# Design review: a nanobody against bacterial acylphosphatase

The target is a bacterial acylphosphatase: MQPRCLLLRISGRVQGVGFRYHTRSEAIRLGVTGWVRNLPDGRVEACICGSDGILEHMQQWLRHGPAMARVDDIEYLPATPTSTWTNFTILE

The starting nanobody, numbered sequentially along its chain, is: EVQLVESGGGLVQPGGSLRLSCAASGFTLSDYFQSWVRQAPGKGLEWIGRILIDGETLYNPSLKSLVTISRDNSKNTLYLQMNSLRAEDTATYYCATPGLDDSGPFSEYWGQGTTVTVSS

Computed backbone of the complex, before any changes:
């Protein structure tokens, strides 16, 4: 299957709670490539790339995040970066 | 110590087939996803495909009919089967895995590569 990418912005108590670290850990376990970063407005932004089934699992995880996080909303964006094929990185 | 060692490259005639191996040590391959990537002389990196923890594979669409990725968990070894080889498939072939420790957000491990030359 051809992998596809989603660009997400995640709102809530999502910074300072290990969100980026655990996002990378889960992405690697699922086989998702891409990146995750903190935005200056307090949100987390992530690009996740993979097959539809794996992306569905990754999105389910992102709705809860790590134990100390509270995810209030996930906004889906139309632009999809395609530069990451072998890793999932924390940008910053 | 984490290591990835590719082997099985060499000279092959056009139309031929070749199976490359990537032997892993220091970690269990089936706990992570892995990728194959190649680099032709004077060219940039070209991804070939990815094998997931459950064994599902994703391929570069331009190569899908020519390659098959598999993994033998009992040997902790990743394979790339290539068929109907052409001169343009001449390249160094690498396996890669994402970083396995918490030492950095950009960590990943690559083998040293194995060279395939397709020539008559």
């Amino acid at each position: 299957m051809q992998p596809r990418c989603l660009l997400l912005r995640i709102s809530g108590r999502v910074q300072g709670v290990g969100f980026r670290y655990h996002t990378r850990s889960e992405a690697i376990r699922l086989g998702v490539t891409g990146w995750v970063r903190n935005l200056p407005d307090g949100r987390v932004e992530a690009c996740i790339c993979g097959s539809d089934g794996i992306l569905e699992h990754m999105q389910q995880w992102l709705r809860h995040g790590p134990a100390m996080a509270r995810v209030d909303d996930i906004e889906y964006l139309p632009a999809t970066p395609t530069s990451t094929w072998t890793n999932f990185t924390i940008l910053e | 110590e984490v290591q990835l060692v590719e082997s099985g490259g060499g000279l092959v005639q056009p139309g031929g087939s070749l199976r490359l191996s990537c032997a892993a040590s220091g970690f269990t391959l089936s706990d992570y996803f892995q990728s194959w990537v190649r680099q032709a002389p004077g060219k940039g990196l070209e991804w070939i495909g990815r094998i997931l923890i459950d064994g599902e594979t994703l391929y570069n669409p331009s190569l899908k009919s020519l390659v098959t990725i598999s993994r033998d968990n009992s040997k902790n070894t990743l394979y790339l089967q290539m068929n109907s080889l052409r001169a343009e498939d001449t390249a160094t072939y690498y396996c890669a895995t994402p970083g396995l420790d918490d030492s950095g957000p950009f960590s990943e491990y690559w083998g040293q590569g194995t060279t395939v030359t397709v020539s008559s």

All structures and binding outcomes here come from computation, not measurement.

## Trial 1: D54T and S107M

In the starting binder, D54 in CDR2 has no consistent partner, and S107 in CDR3 only grazes target R24 and N87. What swapping in T54 and M107 does, basically, is boost predicted binding by a wide margin. This variant becomes the parent, the design on which further swaps are made.

T54 rests against target I54, and M107 against target T86. The pose shifts: binder W47 reaches T86 and E56 hydrogen-bonds to target S51, while F33 leaves target I28, T33 and T86. Removing a charge near isoleucine and adding a longer nonpolar side chain could both help, but their contributions cannot be separated.

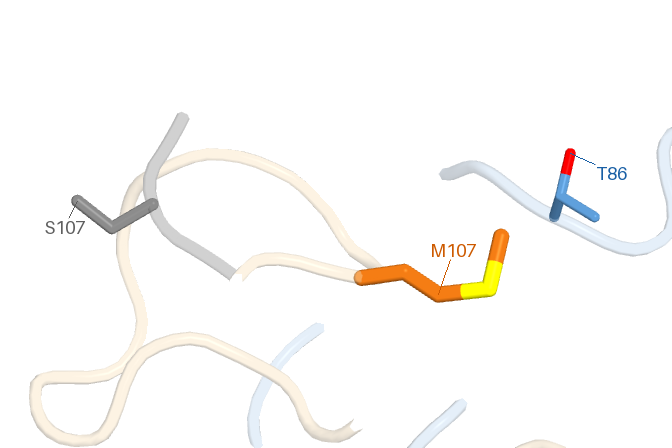
S107M beside target T86, with the earlier binder overlaid on the new pose, the old side chain gray, the new one orange and the target residue blue. The close-ups each come from a single predicted structure, whose polar contacts are dashed; only those that persist from model to model count as bonds in the text.

## Trial 2: L58Y

Binder L58 in CDR2 nestles among target M1, P3, G50 and S51. Here's the deal with the L58Y variant: it is predicted to bind far worse than the parent.

The variant cannot be placed reliably on the target, so its contacts are unknown. The niche beside the target's N-terminus may fit leucine but be too tight for a rigid ring.

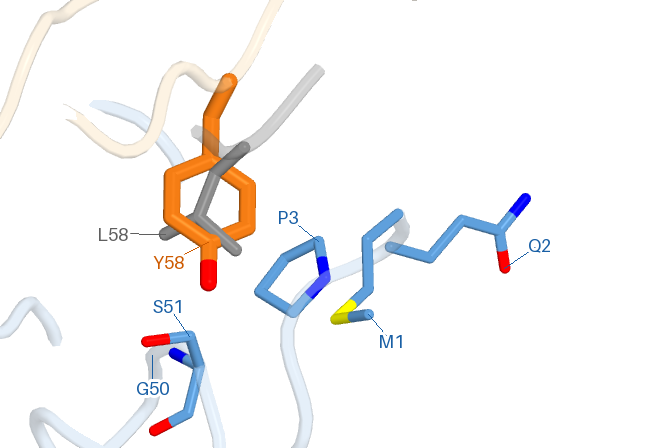
L58Y with target M1, Q2, P3, G50 and S51.

## Trial 3: R50K

Binder R50 in CDR2 lies against target G31 and hydrogen-bonds to the backbone of W85. The predicted effect of R50K on binding is strongly detrimental.

No dependable complex emerges. Lysine keeps the positive charge, so the position probably relies on arginine's reach and its flat array of hydrogen-bond donors.

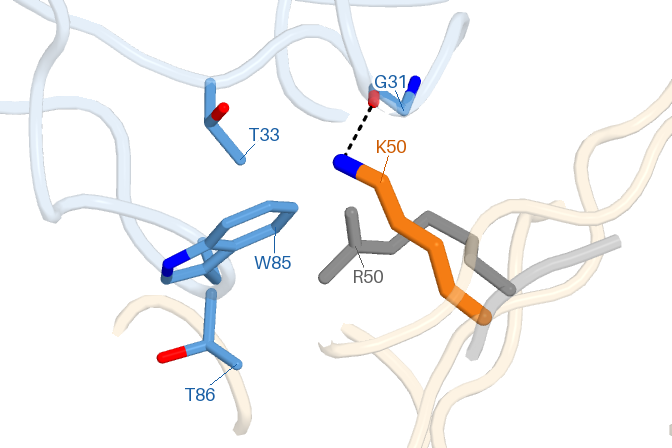
R50K with target G31, T33, W85 and T86.

## Trial 4: F106L

Binder F106 in CDR3 sits where target I28, on a helix, meets loop residues G31, V32, T33, T86 and N87. What F106L does is sharply reduce predicted binding.

The leucine variant's position on the target is uncertain. Hydrophobicity alone seems insufficient here, likely because a smaller, branched side chain cannot span the surface that the ring covers.

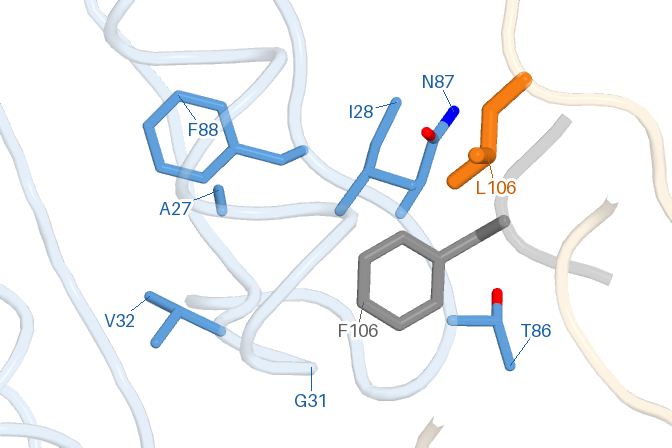
F106L overlaid on the parent's pose, among target A27, I28, G31, V32, T86, N87 and F88.

## Trial 5: L58W and P98L

Binder L58 touches target M1, P3, G50 and S51, while P98 in CDR3 just brushes target I28. The deal with this double swap is that it is expected to bind far worse.

There is no trustworthy structure to inspect. Tryptophan may crowd position 58, as suspected for tyrosine, and losing proline may loosen CDR3. Either could account for the result.

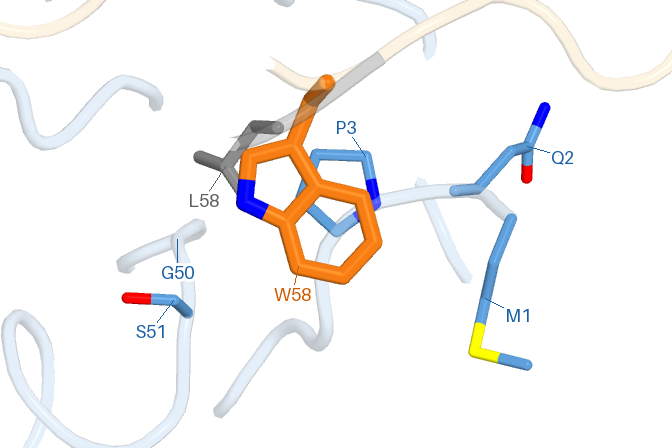
L58W with target M1, Q2, P3, G50 and S51.

## Trial 6: P105E and F106L

Binder P105 in CDR3 makes no lasting contact, whereas its neighbor F106 bridges target I28 and the loops around G31 and T86. The computed effect of the pair on binding is highly unfavorable.

The binding mode is unresolved. F106L causes a large drop by itself, so this trial says little about glutamate at 105.

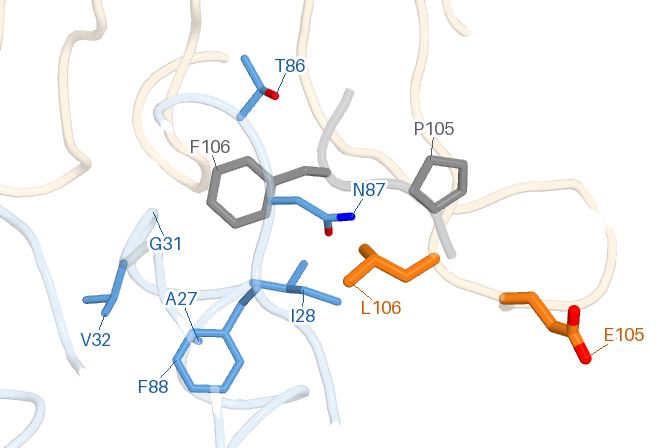
P105E and F106L overlaid on the parent's pose, with target residues including I28, G31, T86 and N87.

## Trial 7: L52G and E56L

In CDR2, binder L52 contacts target G31 and I54, and binder E56 hydrogen-bonds to target S51 and the backbone of G53 and I54. What these swaps do together is cut predicted binding steeply.

No clear placement results. Glycine removes a nonpolar side chain, and leucine cannot accept glutamate's hydrogen bonds, so both are plausible causes.

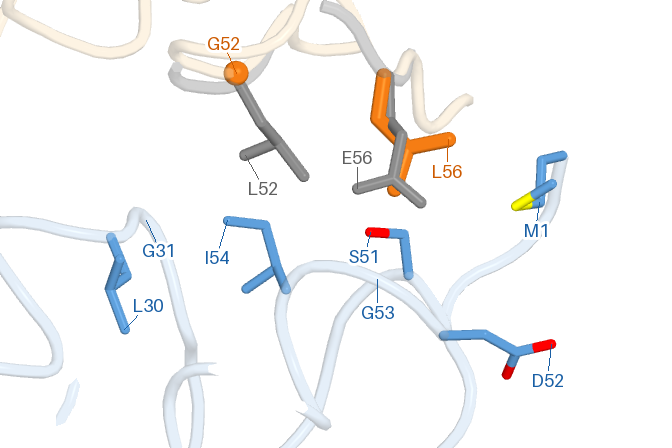
L52G and E56L overlaid on the parent's pose, with target residues including G31, S51, G53 and I54.

## Trial 8: T54S and E56R

Binder T54 leans on target I54, beside E56 and its hydrogen bonds to target S51, G53 and I54. Here's the deal with the T54S and E56R variant: its modelled binding is far weaker.

Its contacts cannot be read with confidence. Serine lacks threonine's methyl group, and arginine brings donors to a stretch of helix backbone that probably prefers an acceptor. Neither swap is tested alone.

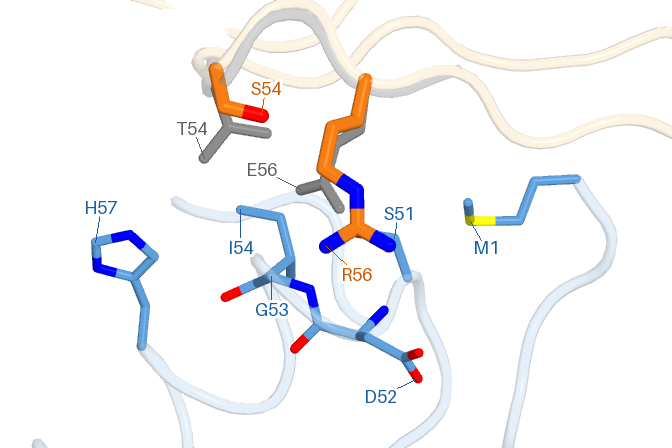
T54S and E56R overlaid on the parent's pose, with target residues including S51, G53, I54 and H57.

## Trial 9: P98V

Binder P98, near the base of CDR3, has only a glancing contact with target I28. The effect of P98V on predicted binding is severely detrimental.

The variant finds no convincing pose, and so light a contact does not explain the loss. Proline may instead hold the loop in shape, which would also fit trial 5.

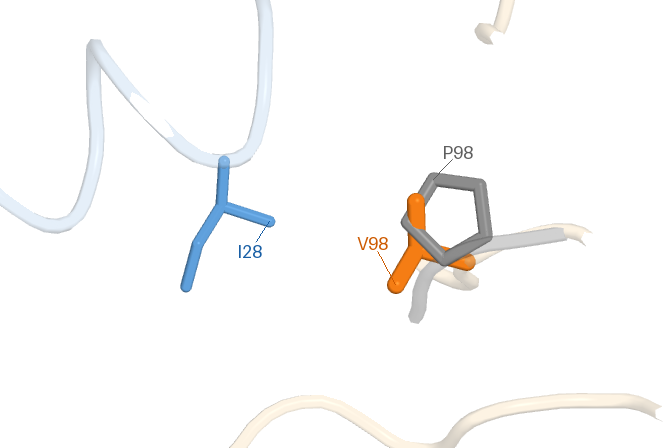
P98V overlaid on the parent's pose, beside target I28.

## Trial 10: F33L

Binder F33 in CDR1 rests on target G31. What F33L does, basically, is lower expected binding a great deal.

The complex is too uncertain to give new contacts. Glycine leaves the target's backbone exposed, and a flat ring probably covers it better than a branched leucine.

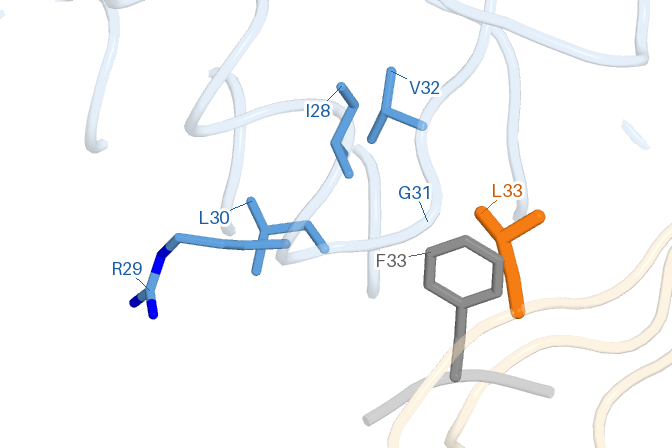
F33L with target I28, R29, L30, G31 and V32.

## Trial 11: D31S

Binder D31 in CDR1 has no regular contact with the target. So here's the deal with the D31S variant: it is predicted to bind about as well as the parent, and the swap is not carried forward.

S31 also has no stable partner, which probably explains the tolerance. Elsewhere, the backbone of binder D102 gains a hydrogen bond to target S25, without evident benefit.

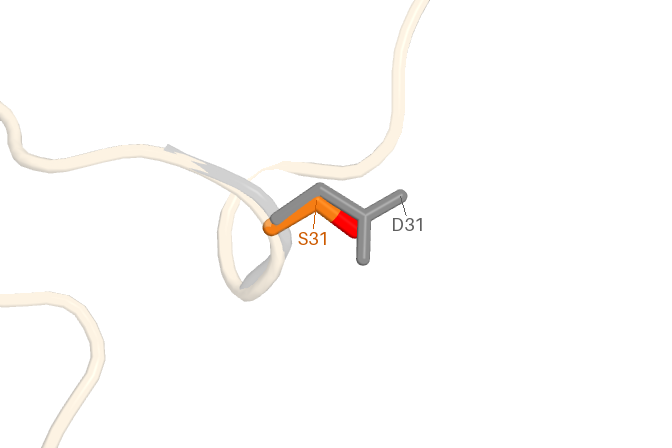
D31S, with no target residue near enough to draw.

## Trial 12: T54S and E56T

Binder T54 touches target I54, and E56 bonds to target S51 and the nearby backbone. The modelled effect of these two swaps on binding is strongly negative.

No reliable pose is found. Threonine is polar but may be too short to replace glutamate. Leucine, arginine and threonine at 56 all accompany large losses, which points toward a need for E56, although each comes with a second swap.

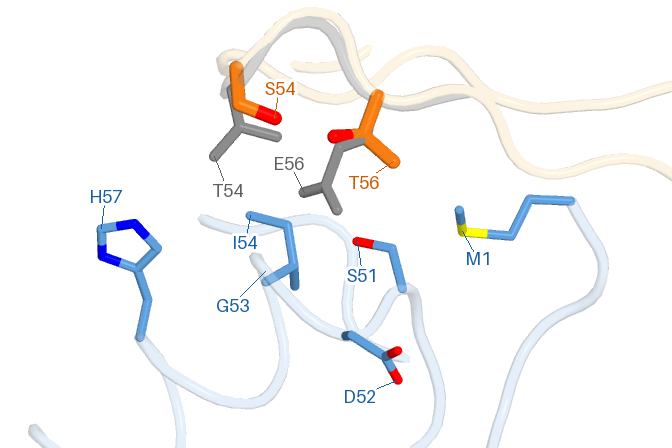
T54S and E56T overlaid on the parent's pose, with target residues including S51, G53 and I54.

## Trial 13: T54D and F106Y

Binder T54, which contacts target I54, returns to aspartate, and F106 gains a hydroxyl in its seat between target I28 and the adjoining loops. What this pair does is greatly reduce computed binding.

The docking geometry is unclear. A charge beside I54 may be costly, and the hydroxyl may lack room or a partner, but the trial isolates neither.

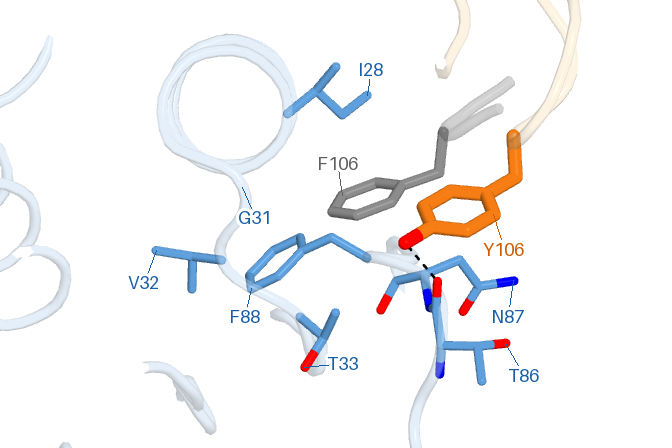
F106Y with target I28, G31, V32, T33, T86, N87 and F88.

## Trial 14: G104Y

Binder G104 in CDR3 hydrogen-bonds through its backbone to target R24. The deal with G104Y is that the variant is predicted to bind far worse.

Y104 finds no lasting partner, and the binder moves. F33 regains target I28, T33 and T86, while W47 loses target T86, T54 loses target I54, and E56 loses its bond to target S51. This undoes much of the rearrangement in trial 1. Glycine may permit a loop conformation that larger residues disfavor.

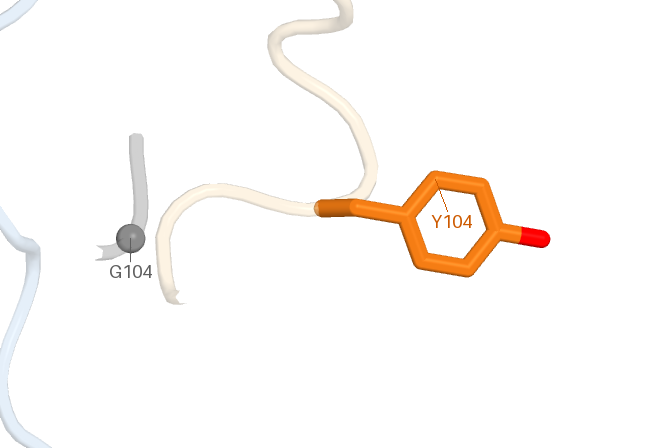
G104Y with the parent overlaid on the new pose and no target residue near enough to draw.

## Trial 15: P98L and D102P

In CDR3, binder P98 skims target I28 and D102 lies against target R29. The expected effect of the two swaps on binding is heavily detrimental.

The variant has no well-defined placement. Removing one proline and adding another could reshape the loop. Since P98V alone does comparable predicted harm, D102P need not be responsible.

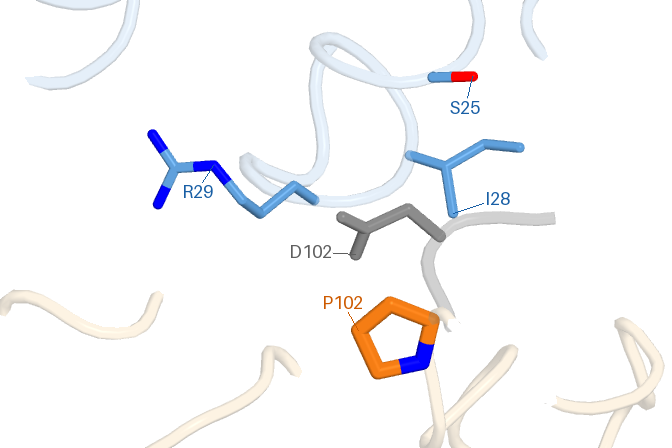
D102P overlaid on the parent's pose, with target S25, I28 and R29.

## Trial 16: G104V and F106I

Binder G104 makes the backbone bond to target R24, and F106 fills the space between target I28 and the G31 and T86 loops. What these swaps do is weaken predicted binding drastically.

V104 holds no contact, and I106 only grazes target N87 and I90. The pose moves much as in trial 14: binder Y32 and F33 pick up target I28, while W47, T54 and E56 lose the same interactions. The resemblance suggests a role for the missing glycine, though losing the ring probably matters too.

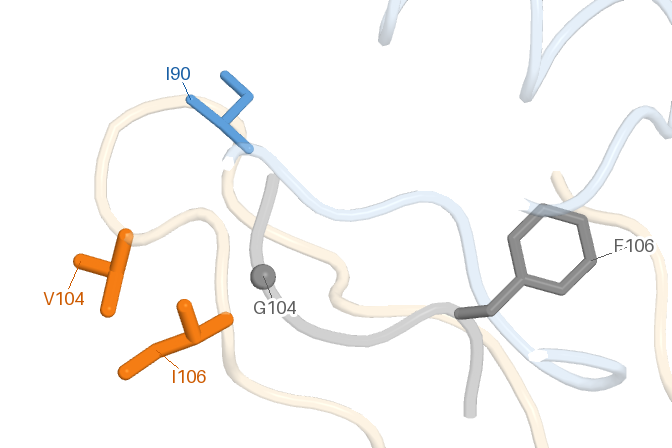
G104V and F106I with target I90, the parent overlaid on the new pose.

## Trial 17: D102Y

Binder D102 in CDR3 contacts R29 on the target's helix. Here's the deal with the D102Y variant: it is predicted to bind far better, and it becomes the parent.

Y102 keeps R29 and extends across target S25 and I28. Binder F33 also gains target I28, and F106 gains target F88. Aspartate beside arginine looks like a natural match, but an exposed charge pair often contributes little, and a ring covering the helix face probably offers more.

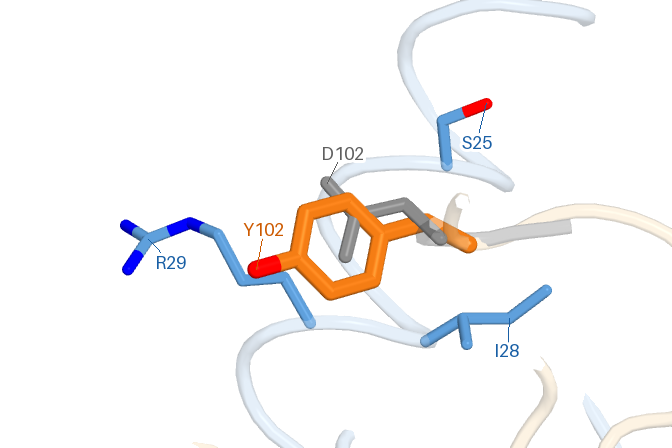
D102Y with target S25, I28 and R29.

## The best design and what the target favors

The highest-ranked variant carries D54T, D102Y and S107M, and is predicted to bind far better than the start, with a confidently modelled interface.

Its sequence is: EVQLVESGGGLVQPGGSLRLSCAASGFTLSDYFQSWVRQAPGKGLEWIGRILITGETLYNPSLKSLVTISRDNSKNTLYLQMNSLRAEDTATYYCATPGLDYSGPFMEYWGQGTTVTVSS

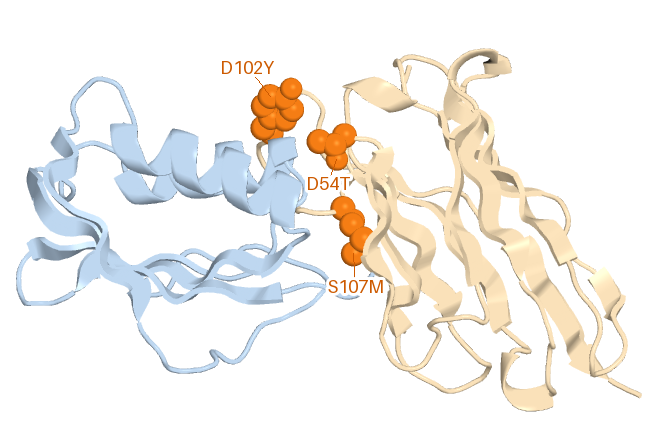
The whole final complex, with the target pale blue, the binder pale orange and side chains that differ from the start as orange spheres.

The predictions favor aromatic rings around target I28: binder F33 over G31, Y102 along the helix from S25 to R29, and F106 between that helix and the loop from T86 to F88. They also favor binder R50 for its bond to the target's W85 backbone, L58 in the niche by the target's N-terminus, and P98 and G104, probably for the shape of CDR3. Single swaps support each of these choices.

With support only from paired swaps, they favor binder L52 and an uncharged T54 against target I54, E56 as a hydrogen-bond acceptor for target S51, and M107 against target T86. Binder W47, Y59 and P61 also touch the target but are untested, and binder position 31 tolerates serine.

The predictions argue against trading the binder's rings at 33 or 106 for aliphatic side chains, putting an aromatic at 58, substituting lysine at 50, or replacing P98 or G104. Even swaps that preserve charge or hydrophobicity can fare badly, so this target appears to want matching shape and reach as well.